Side-chain choices for a nanobody against a DUF6455 protein

The starting design is a nanobody with this sequence: QGQLVESGGGLVQPGGSLRLSCADAGSSDTSDPMGWYRQAPGKERELVARIDSGGSAEYADFVKGRFTISRDNAKSTLYLQMNSLKPEDTAMYYCAKFKQRPFVYFVTYWGQGTRVTVSA

It sits against a DUF6455 domain-containing protein from Rhodobacterales: MQTLGDLRTHFWKTVAMGKTCGVDLQAAIREGILTEADYADAITRCRGCPEPESCRKWLLEHDRADAPPEFCTNRALWTELMAG

Computed backbone of the complex, before any changes:
Amino acid sequence: MQTLGDLRTHFWKTVAMGKTCGVDLQAAIREGILTEADYADAITRCRGCPEPESCRKWLLEHDRADAPPEFCTNRALWTELMAG
Amino acid sequence: QGQLVESGGGLVQPGGSLRLSCADAGSSDTSDPMGWYRQAPGKERELVARIDSGGSAEYADFVKGRFTISRDNAKSTLYLQMNSLKPEDTAMYYCAKFKQRPFVYFVTYWGQGTRVTVSA
């Protein structure tokens, strides 16, 4: 069984990935687009990421992007939030 | 296109109660979630409560058990029972219908709103 990554690190990465894709997660929660439970699930999915170093490098290389990287465990989430 | 018509707003003293109603006049489809939003002057619109077709409800943290959302599928009507009202509950209250995707909700129809004013 894979050990989950550090909570603080993956919380930061989840928020940063959203911001790079143009998504304001706090606004999504406030407006009822994303539930708090689904937000917690997103962080948990990020903690299970097989590519944490690839994610770190990708975030350093991109201030803004039209799509998340292919390896992102939250790719489907970002796609839905960005389509809105 | 659905049409949502809210009613039941008004002026009430702090600690008072109101019951908001929302009639879904343009559709008999009761499979979609429905909910209430509010927007106070100068503030962003925020979700108050949402209820699915099976009666499972969720509430914003600021509700703290003071409001109860319910729906009557036979009448295609959504309700919000508002108790222990506070001045900060003063806002336009909007009825909404949703579609649910795997990760998110989005609003498909908005009502015109009903005004609630809570003043000392």
């Amino acid at each position: 069984m894979q050990t989950l990554g550090d909570l603080r690190t993956h919380f930061w990465k989840t928020v940063a990935m959203g911001k790079t894709c143009g998504v304001d997660l706090q606004a999504a929660i406030r407006e009822g687009i994303l539930t708090e439970a689904d937000y917690a699930d997103a962080i948990t999915r990020c903690r299970g990421c097989p590519e944490p170093e690839s994610c770190r490098k990708w975030l350093l290389e991109h201030d803004r992007a039209d799509a998340p990287p292919e390896f992102c465990t939250n790719r489907a989430l970002w796609t839905e939030l960005m389509a809105g | 296109q659905g049409q949502l018509v809210e009613s039941g707003g008004g002026l009430v003293q702090p600690g008072g109660s109101l019951r908001l109603s929302c009639a879904d006049a343009g559709s008999s489809d009761t499979s979609d979630p429905m909910g209430w939003y509010r927007q106070a002057p100068g503030k962003e619109r925020e979700l108050v409560a949402r209820i699915d077709s099976g009666g499972s409800a969720e509430y914003a943290d600021f509700v703290k058990g003071r409001f109860t959302i319910s729906r009557d599928n036979a009448k295609s009507t959504l309700y919000l029972q508002m108790n222990s009202l506070k001045p900060e509950d003063t806002a336009m209250y909007y009825c909404a219908k949703f579609k649910q995707r795997p990760f998110v909700y989005f609003v498909t129809y908005w009502g015109q709103g009903t005004r609630v004013t809570v003043s000392a």

Residues are numbered sequentially along each chain, not by an antibody scheme. All structures and binding effects described here are computed, and none has been measured in a laboratory.

The nanobody's framework residues Y37, E44 and L47, with R50 of CDR2, meet target residues R30 through G32. Its CDR3 loop lays P102 through Y105 across target loop residues I33 and T35 and helical residues R45, A76, L77, E80 and L81. Each candidate is made from the parent, the best design so far, and compared with it. Mutations are always in the nanobody.

What does Y105->F do in CDR3? Predicted binding is essentially unchanged, and the parent stays. Either residue rests against target T35 and forms a backbone hydrogen bond with target I33, so the tyrosine hydroxyl appears dispensable.

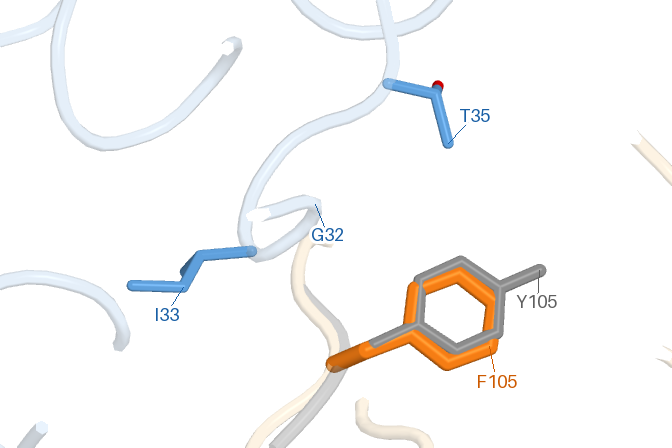
Y105->F beside target G32, I33 and T35, with the old side chain gray, the new one orange and target residues blue. Here and below, any dashes link polar atoms that lie close in one sampled model; the discussion ignores those that don't recur across predictions.

How does V104->D fare next door? It is predicted to be severely deleterious. Valine nestles against target I33, E80 and L81, whereas the aspartate variant cannot be placed reliably. A negative charge probably suits neither the hydrophobic surface nor the nearby glutamate.

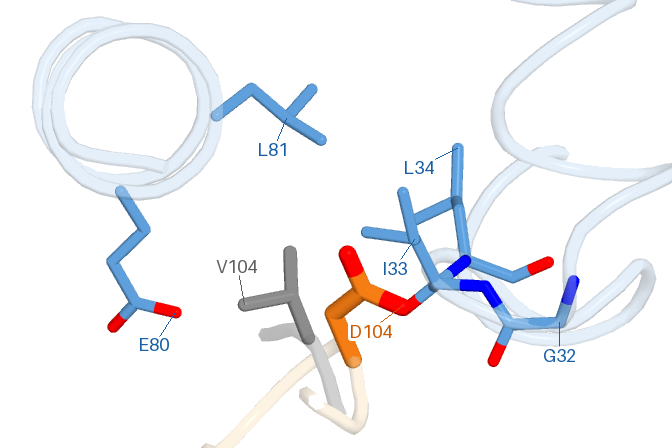
V104->D, laid onto the parent's pose, with target I33, E80 and L81.

What follows from Q100->R, earlier in CDR3? Predicted binding is improved, and this candidate becomes the parent. Glutamine has no lasting partner, but the longer, positive arginine forms a salt bridge with target D38. That gain apparently outweighs the loss of packing between nanobody V104 and target E80.

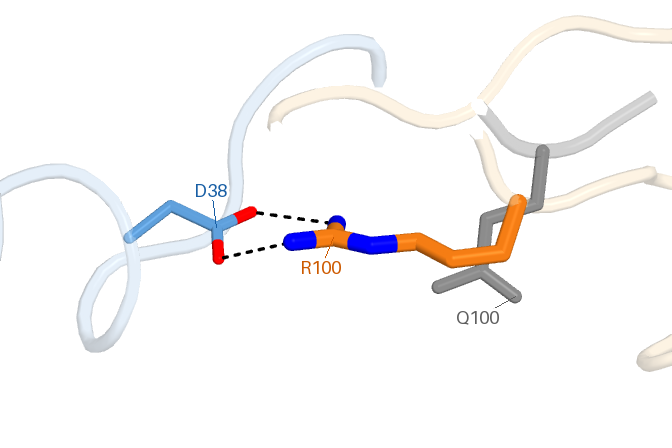
Q100->R with target D38.

Where does P102->R + V104->Y + Y105->V land? The set is predicted to be neutral and is not kept. Position 102 stops touching target E80, and nanobody residues 103 and 104 lose their backbone hydrogen bonds to it. However, Y104 still covers target I33 and L81, V105 adds packing on I33, and nanobody E58 gains contacts with target T35 and E36. Gains and losses may cancel.

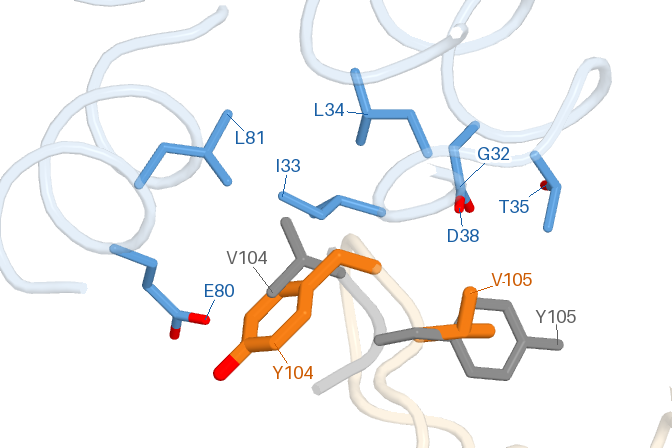
V104->Y + Y105->V with target I33, T35, E80 and L81.

What is the effect of R101->L in CDR3? Predicted binding is sharply reduced. Arginine lies against target E80, and with leucine no dependable binding arrangement emerges. Losing a positive charge near an acidic residue may matter, though this modest contact hardly explains so large a drop.

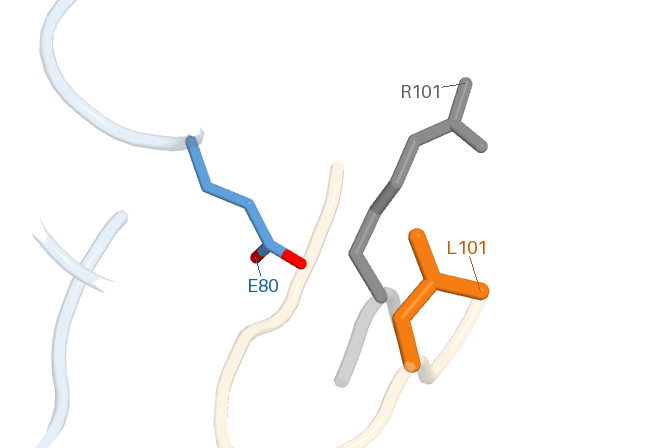
R101->L, laid onto the parent's pose, with target E80.

How does R100->K + F106->R + T108->D compare? It is predicted to be harmless but no advance, so the parent stands. The salt bridge to target D38 disappears, as do the contacts of nanobody F103 with target E80. In exchange, R106 hydrogen-bonds to the backbone of target E80 and touches G84, where phenylalanine had no stable contact. Position 108 has no steady partner either way.

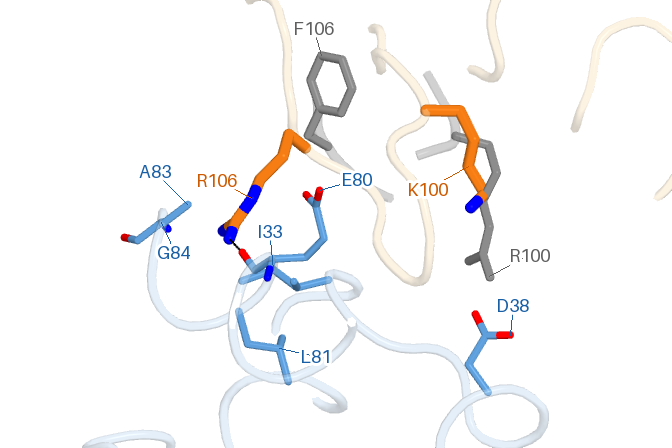
R100->K + F106->R with target D38, E80 and G84.

What about E58->N + F103->G + V104->K? This candidate comes out far behind in the prediction, with no credible placement on the target. E58 of CDR2 only grazes target T35, but F103 lies across target R45, A76, L77 and E80, and V104 covers I33 and L81. Removing the ring and putting a charge beside it plausibly dismantles the hydrophobic center, though the effects are not separated.

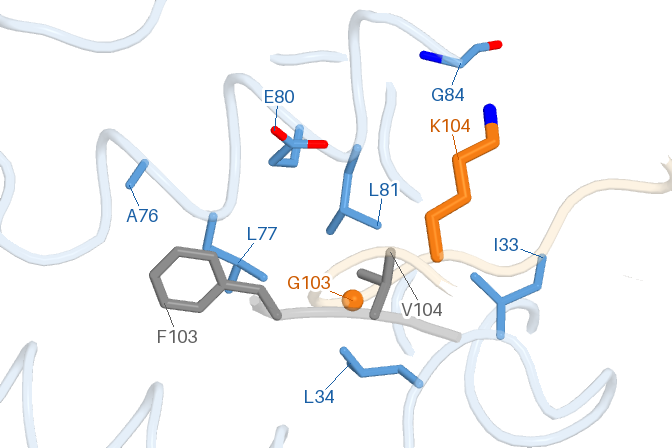
F103->G + V104->K with target I33, A76, L77, E80 and L81.

What happens with F103->W alone? Predicted binding is reduced. Tryptophan touches the same target residues, R45, A76, L77 and E80, and keeps the backbone hydrogen bond to E80. The contacts do not explain the loss; perhaps the larger ring fits less comfortably.

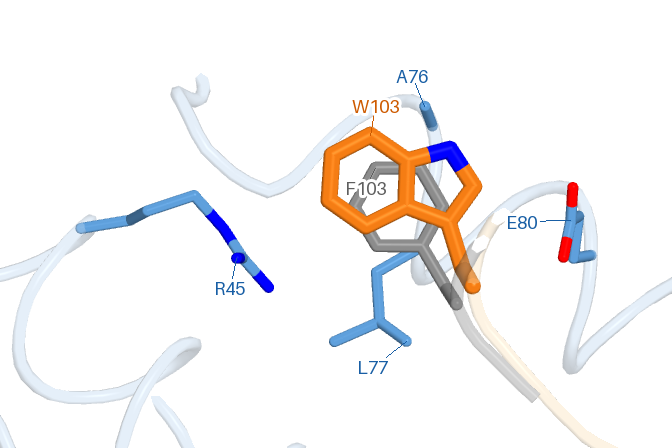
F103->W with target R45, A76, L77 and E80.

What does P102->E + V104->I + F106->R bring? It comes out ahead in the prediction, and all three mutations join R100 in the new parent. Unlike proline, E102 has a backbone NH, and a backbone hydrogen bond to target E80 replaces the old packing, although like charges now sit close. The larger I104 retains target I33 and L81 and adds packing on E80. R106 again reaches target G84 and the E80 backbone. No single mutation can be given the credit.

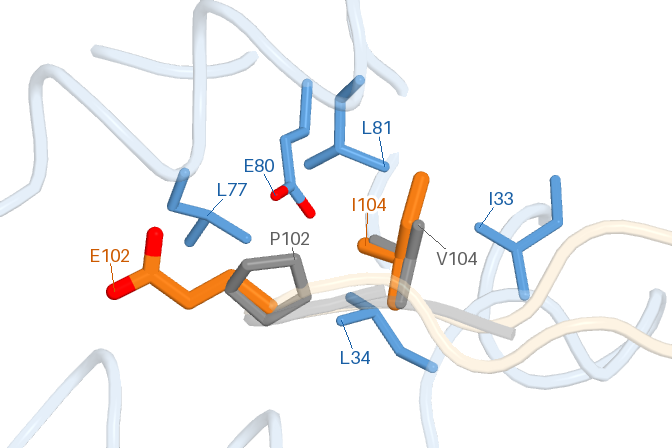
P102->E + V104->I with target I33, L77, E80 and L81.

How does R101->Y + F103->M + Y105->N fare? It is predicted to be harmful. Position 101 only brushes target E80 before and after. Methionine loses the ring's contact with target R45, and asparagine keeps the backbone bond to target I33 but leaves T35. Thinner packing is a reasonable explanation.

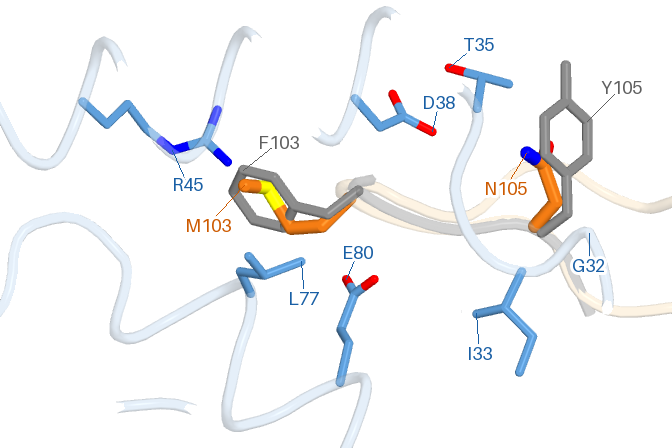
F103->M + Y105->N with target I33, T35, R45, L77 and E80.

What results from R50->K + E102->R + Y105->I? Predicted binding is greatly reduced. In CDR2, lysine loses arginine's hydrogen bond to the target G32 backbone and merely skims T35. R102 gives up the backbone bond to target E80, and I105 packs against target I33 instead of T35. The lost hydrogen bonds may outweigh any relief of charge repulsion at 102.

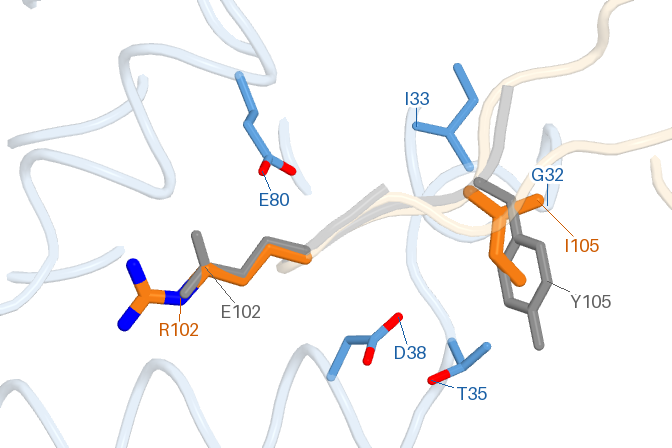
E102->R + Y105->I with target I33, T35 and E80.

Where does R100->K + F103->M + I104->F stand? It falls far behind the parent in the prediction, and its position on the target is uncertain. The mutations alter both the partner of target D38 and the pair covering target I33, L77 and L81. Bulk at 104 is not a sufficient explanation, since tyrosine is tolerated there in an earlier combination.

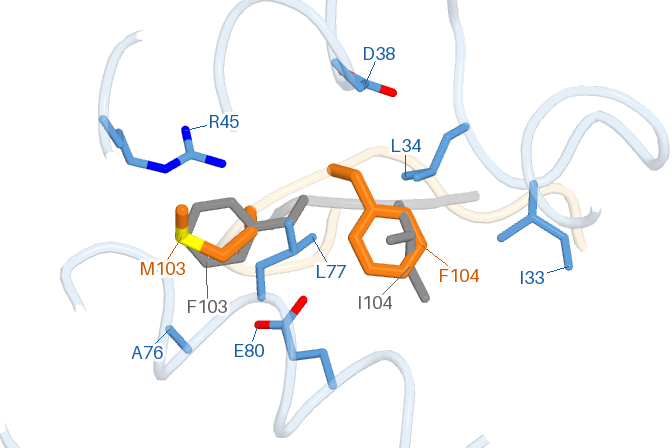
F103->M + I104->F with target I33, R45, L77 and E80.

What does R100->K do by itself? The mutation is predicted to be deleterious, although lysine also forms a salt bridge with target D38. Charge alone therefore seems insufficient. Arginine's longer reach and flat guanidinium group may offer better hydrogen-bond geometry.

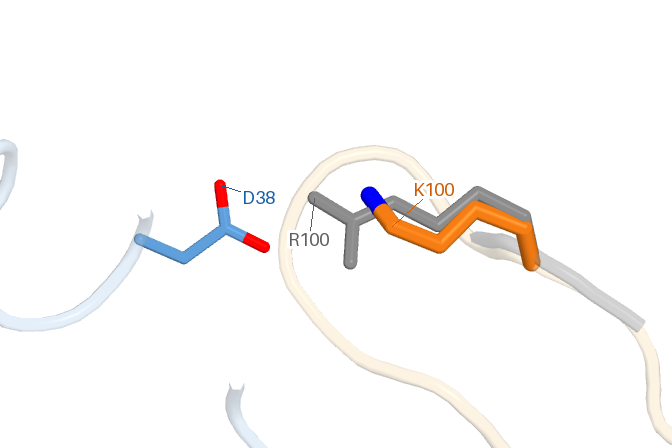
R100->K with target D38.

How about E58->R + F103->H + Y105->R? The prediction marks it as strongly harmful and yields no trustworthy complex. E58 has little contact to lose, but the rings lying on target L77 and T35 both give way to more polar side chains, which probably suit those surfaces poorly.

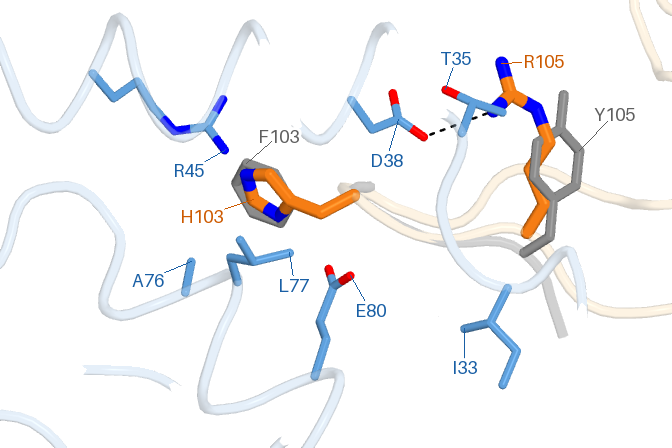
F103->H + Y105->R with target I33, T35, R45, L77 and E80.

What is the outcome of R100->Q + I104->V + Y105->G? Predicted binding is much reduced, with no settled arrangement. Two mutations restore starting residues, removing the charge that pairs with target D38 and trimming the side chain beside target L81. Glycine also deletes the ring on target T35 and may loosen the backbone that pairs with I33.

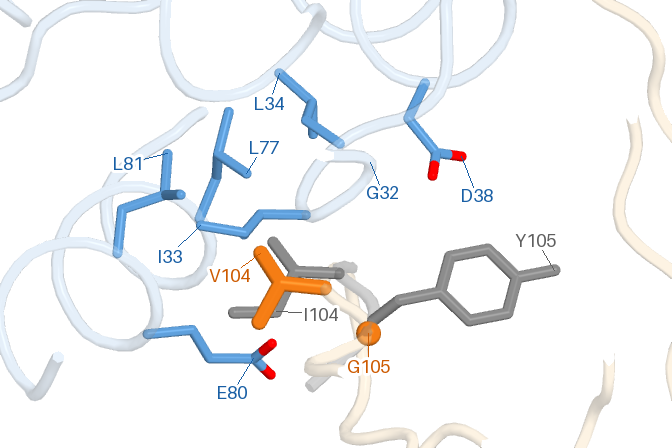
I104->V + Y105->G with target I33, E80 and L81.

How does F103->P + I104->R + Y105->F compare? It is predicted to be highly deleterious, and no reliable fit is found. Y105->F is neutral on the starting design, so suspicion falls on the others. Proline removes the aromatic ring and a backbone NH beside target E80, while arginine brings charge to target I33 and L81.

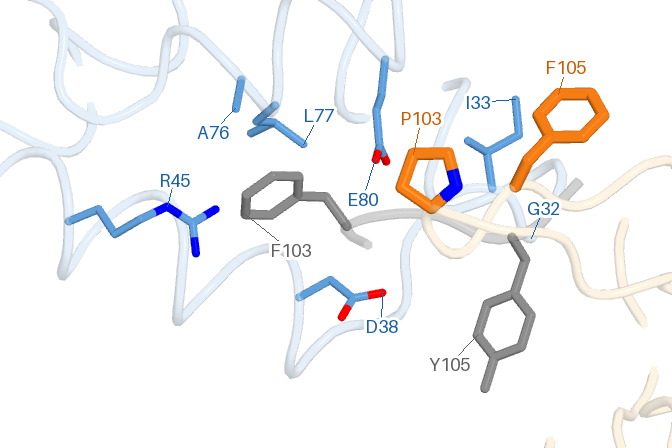
F103->P + Y105->F, laid onto the parent's pose, with target I33, R45, L77 and E80.

What comes of R100->F + F103->L + Y105->H? This candidate comes out far behind in the prediction and lacks a convincing placement. Phenylalanine cannot form the salt bridge with target D38, and the side chains over target L77 and T35 change too, so the blame cannot be divided.

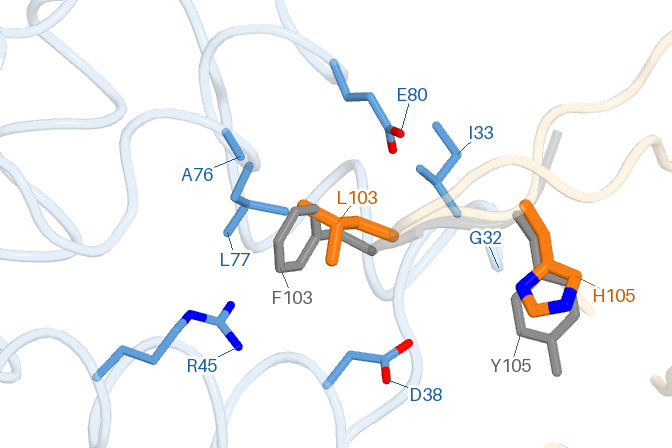
F103->L + Y105->H with target I33, R45, L77 and E80.

What does R50->M + E58->D + F103->T do? Predicted binding is steeply reduced. Methionine loses the hydrogen bond to target G32, and D58 loses a faint contact with T35. Threonine adds a hydrogen bond to target E80 but no longer packs against it or R45. Neither that bond nor new packing of nanobody Y105 on target I33 appears to compensate.

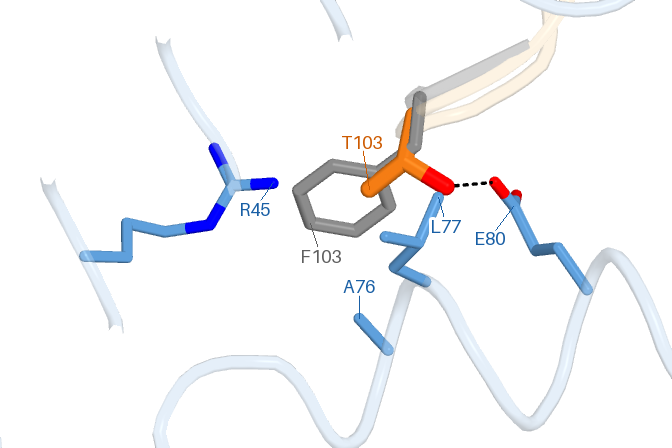
F103->T with target R45, A76, L77 and E80.

The best design overall carries Q100->R + P102->E + V104->I + F106->R. Its predicted binding is greatly improved over the start, and its interface is modelled with moderate confidence. Its sequence is: QGQLVESGGGLVQPGGSLRLSCADAGSSDTSDPMGWYRQAPGKERELVARIDSGGSAEYADFVKGRFTISRDNAKSTLYLQMNSLKPEDTAMYYCAKFKRREFIYRVTYWGQGTRVTVSA

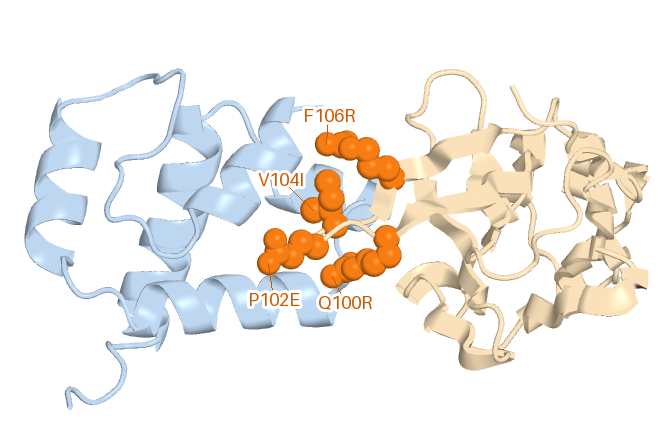
The whole final complex, with the target pale blue, the nanobody pale orange and side chains that differ from the start as orange spheres.

Against this target, the predictions favor a CDR3 with a hydrophobic center flanked by arginines. Phenylalanine is preferred at 103, across target R45, A76, L77 and E80. Position 104 suits a hydrophobic side chain over target I33 and L81, while tyrosine or phenylalanine at 105 covers target T35 and pairs its backbone with I33. Arginine at 100, facing target D38, is the one individually isolated gain; nanobody E102, I104 and R106 are favored as a group around target E80.

The predictions also favor keeping nanobody R101 and, on evidence from combinations only, R50 with its bond to target G32. They disfavor a charge at 104, lysine in place of arginine at 100, and tryptophan at 103, and every combination with a smaller or more polar residue at 103 comes out behind.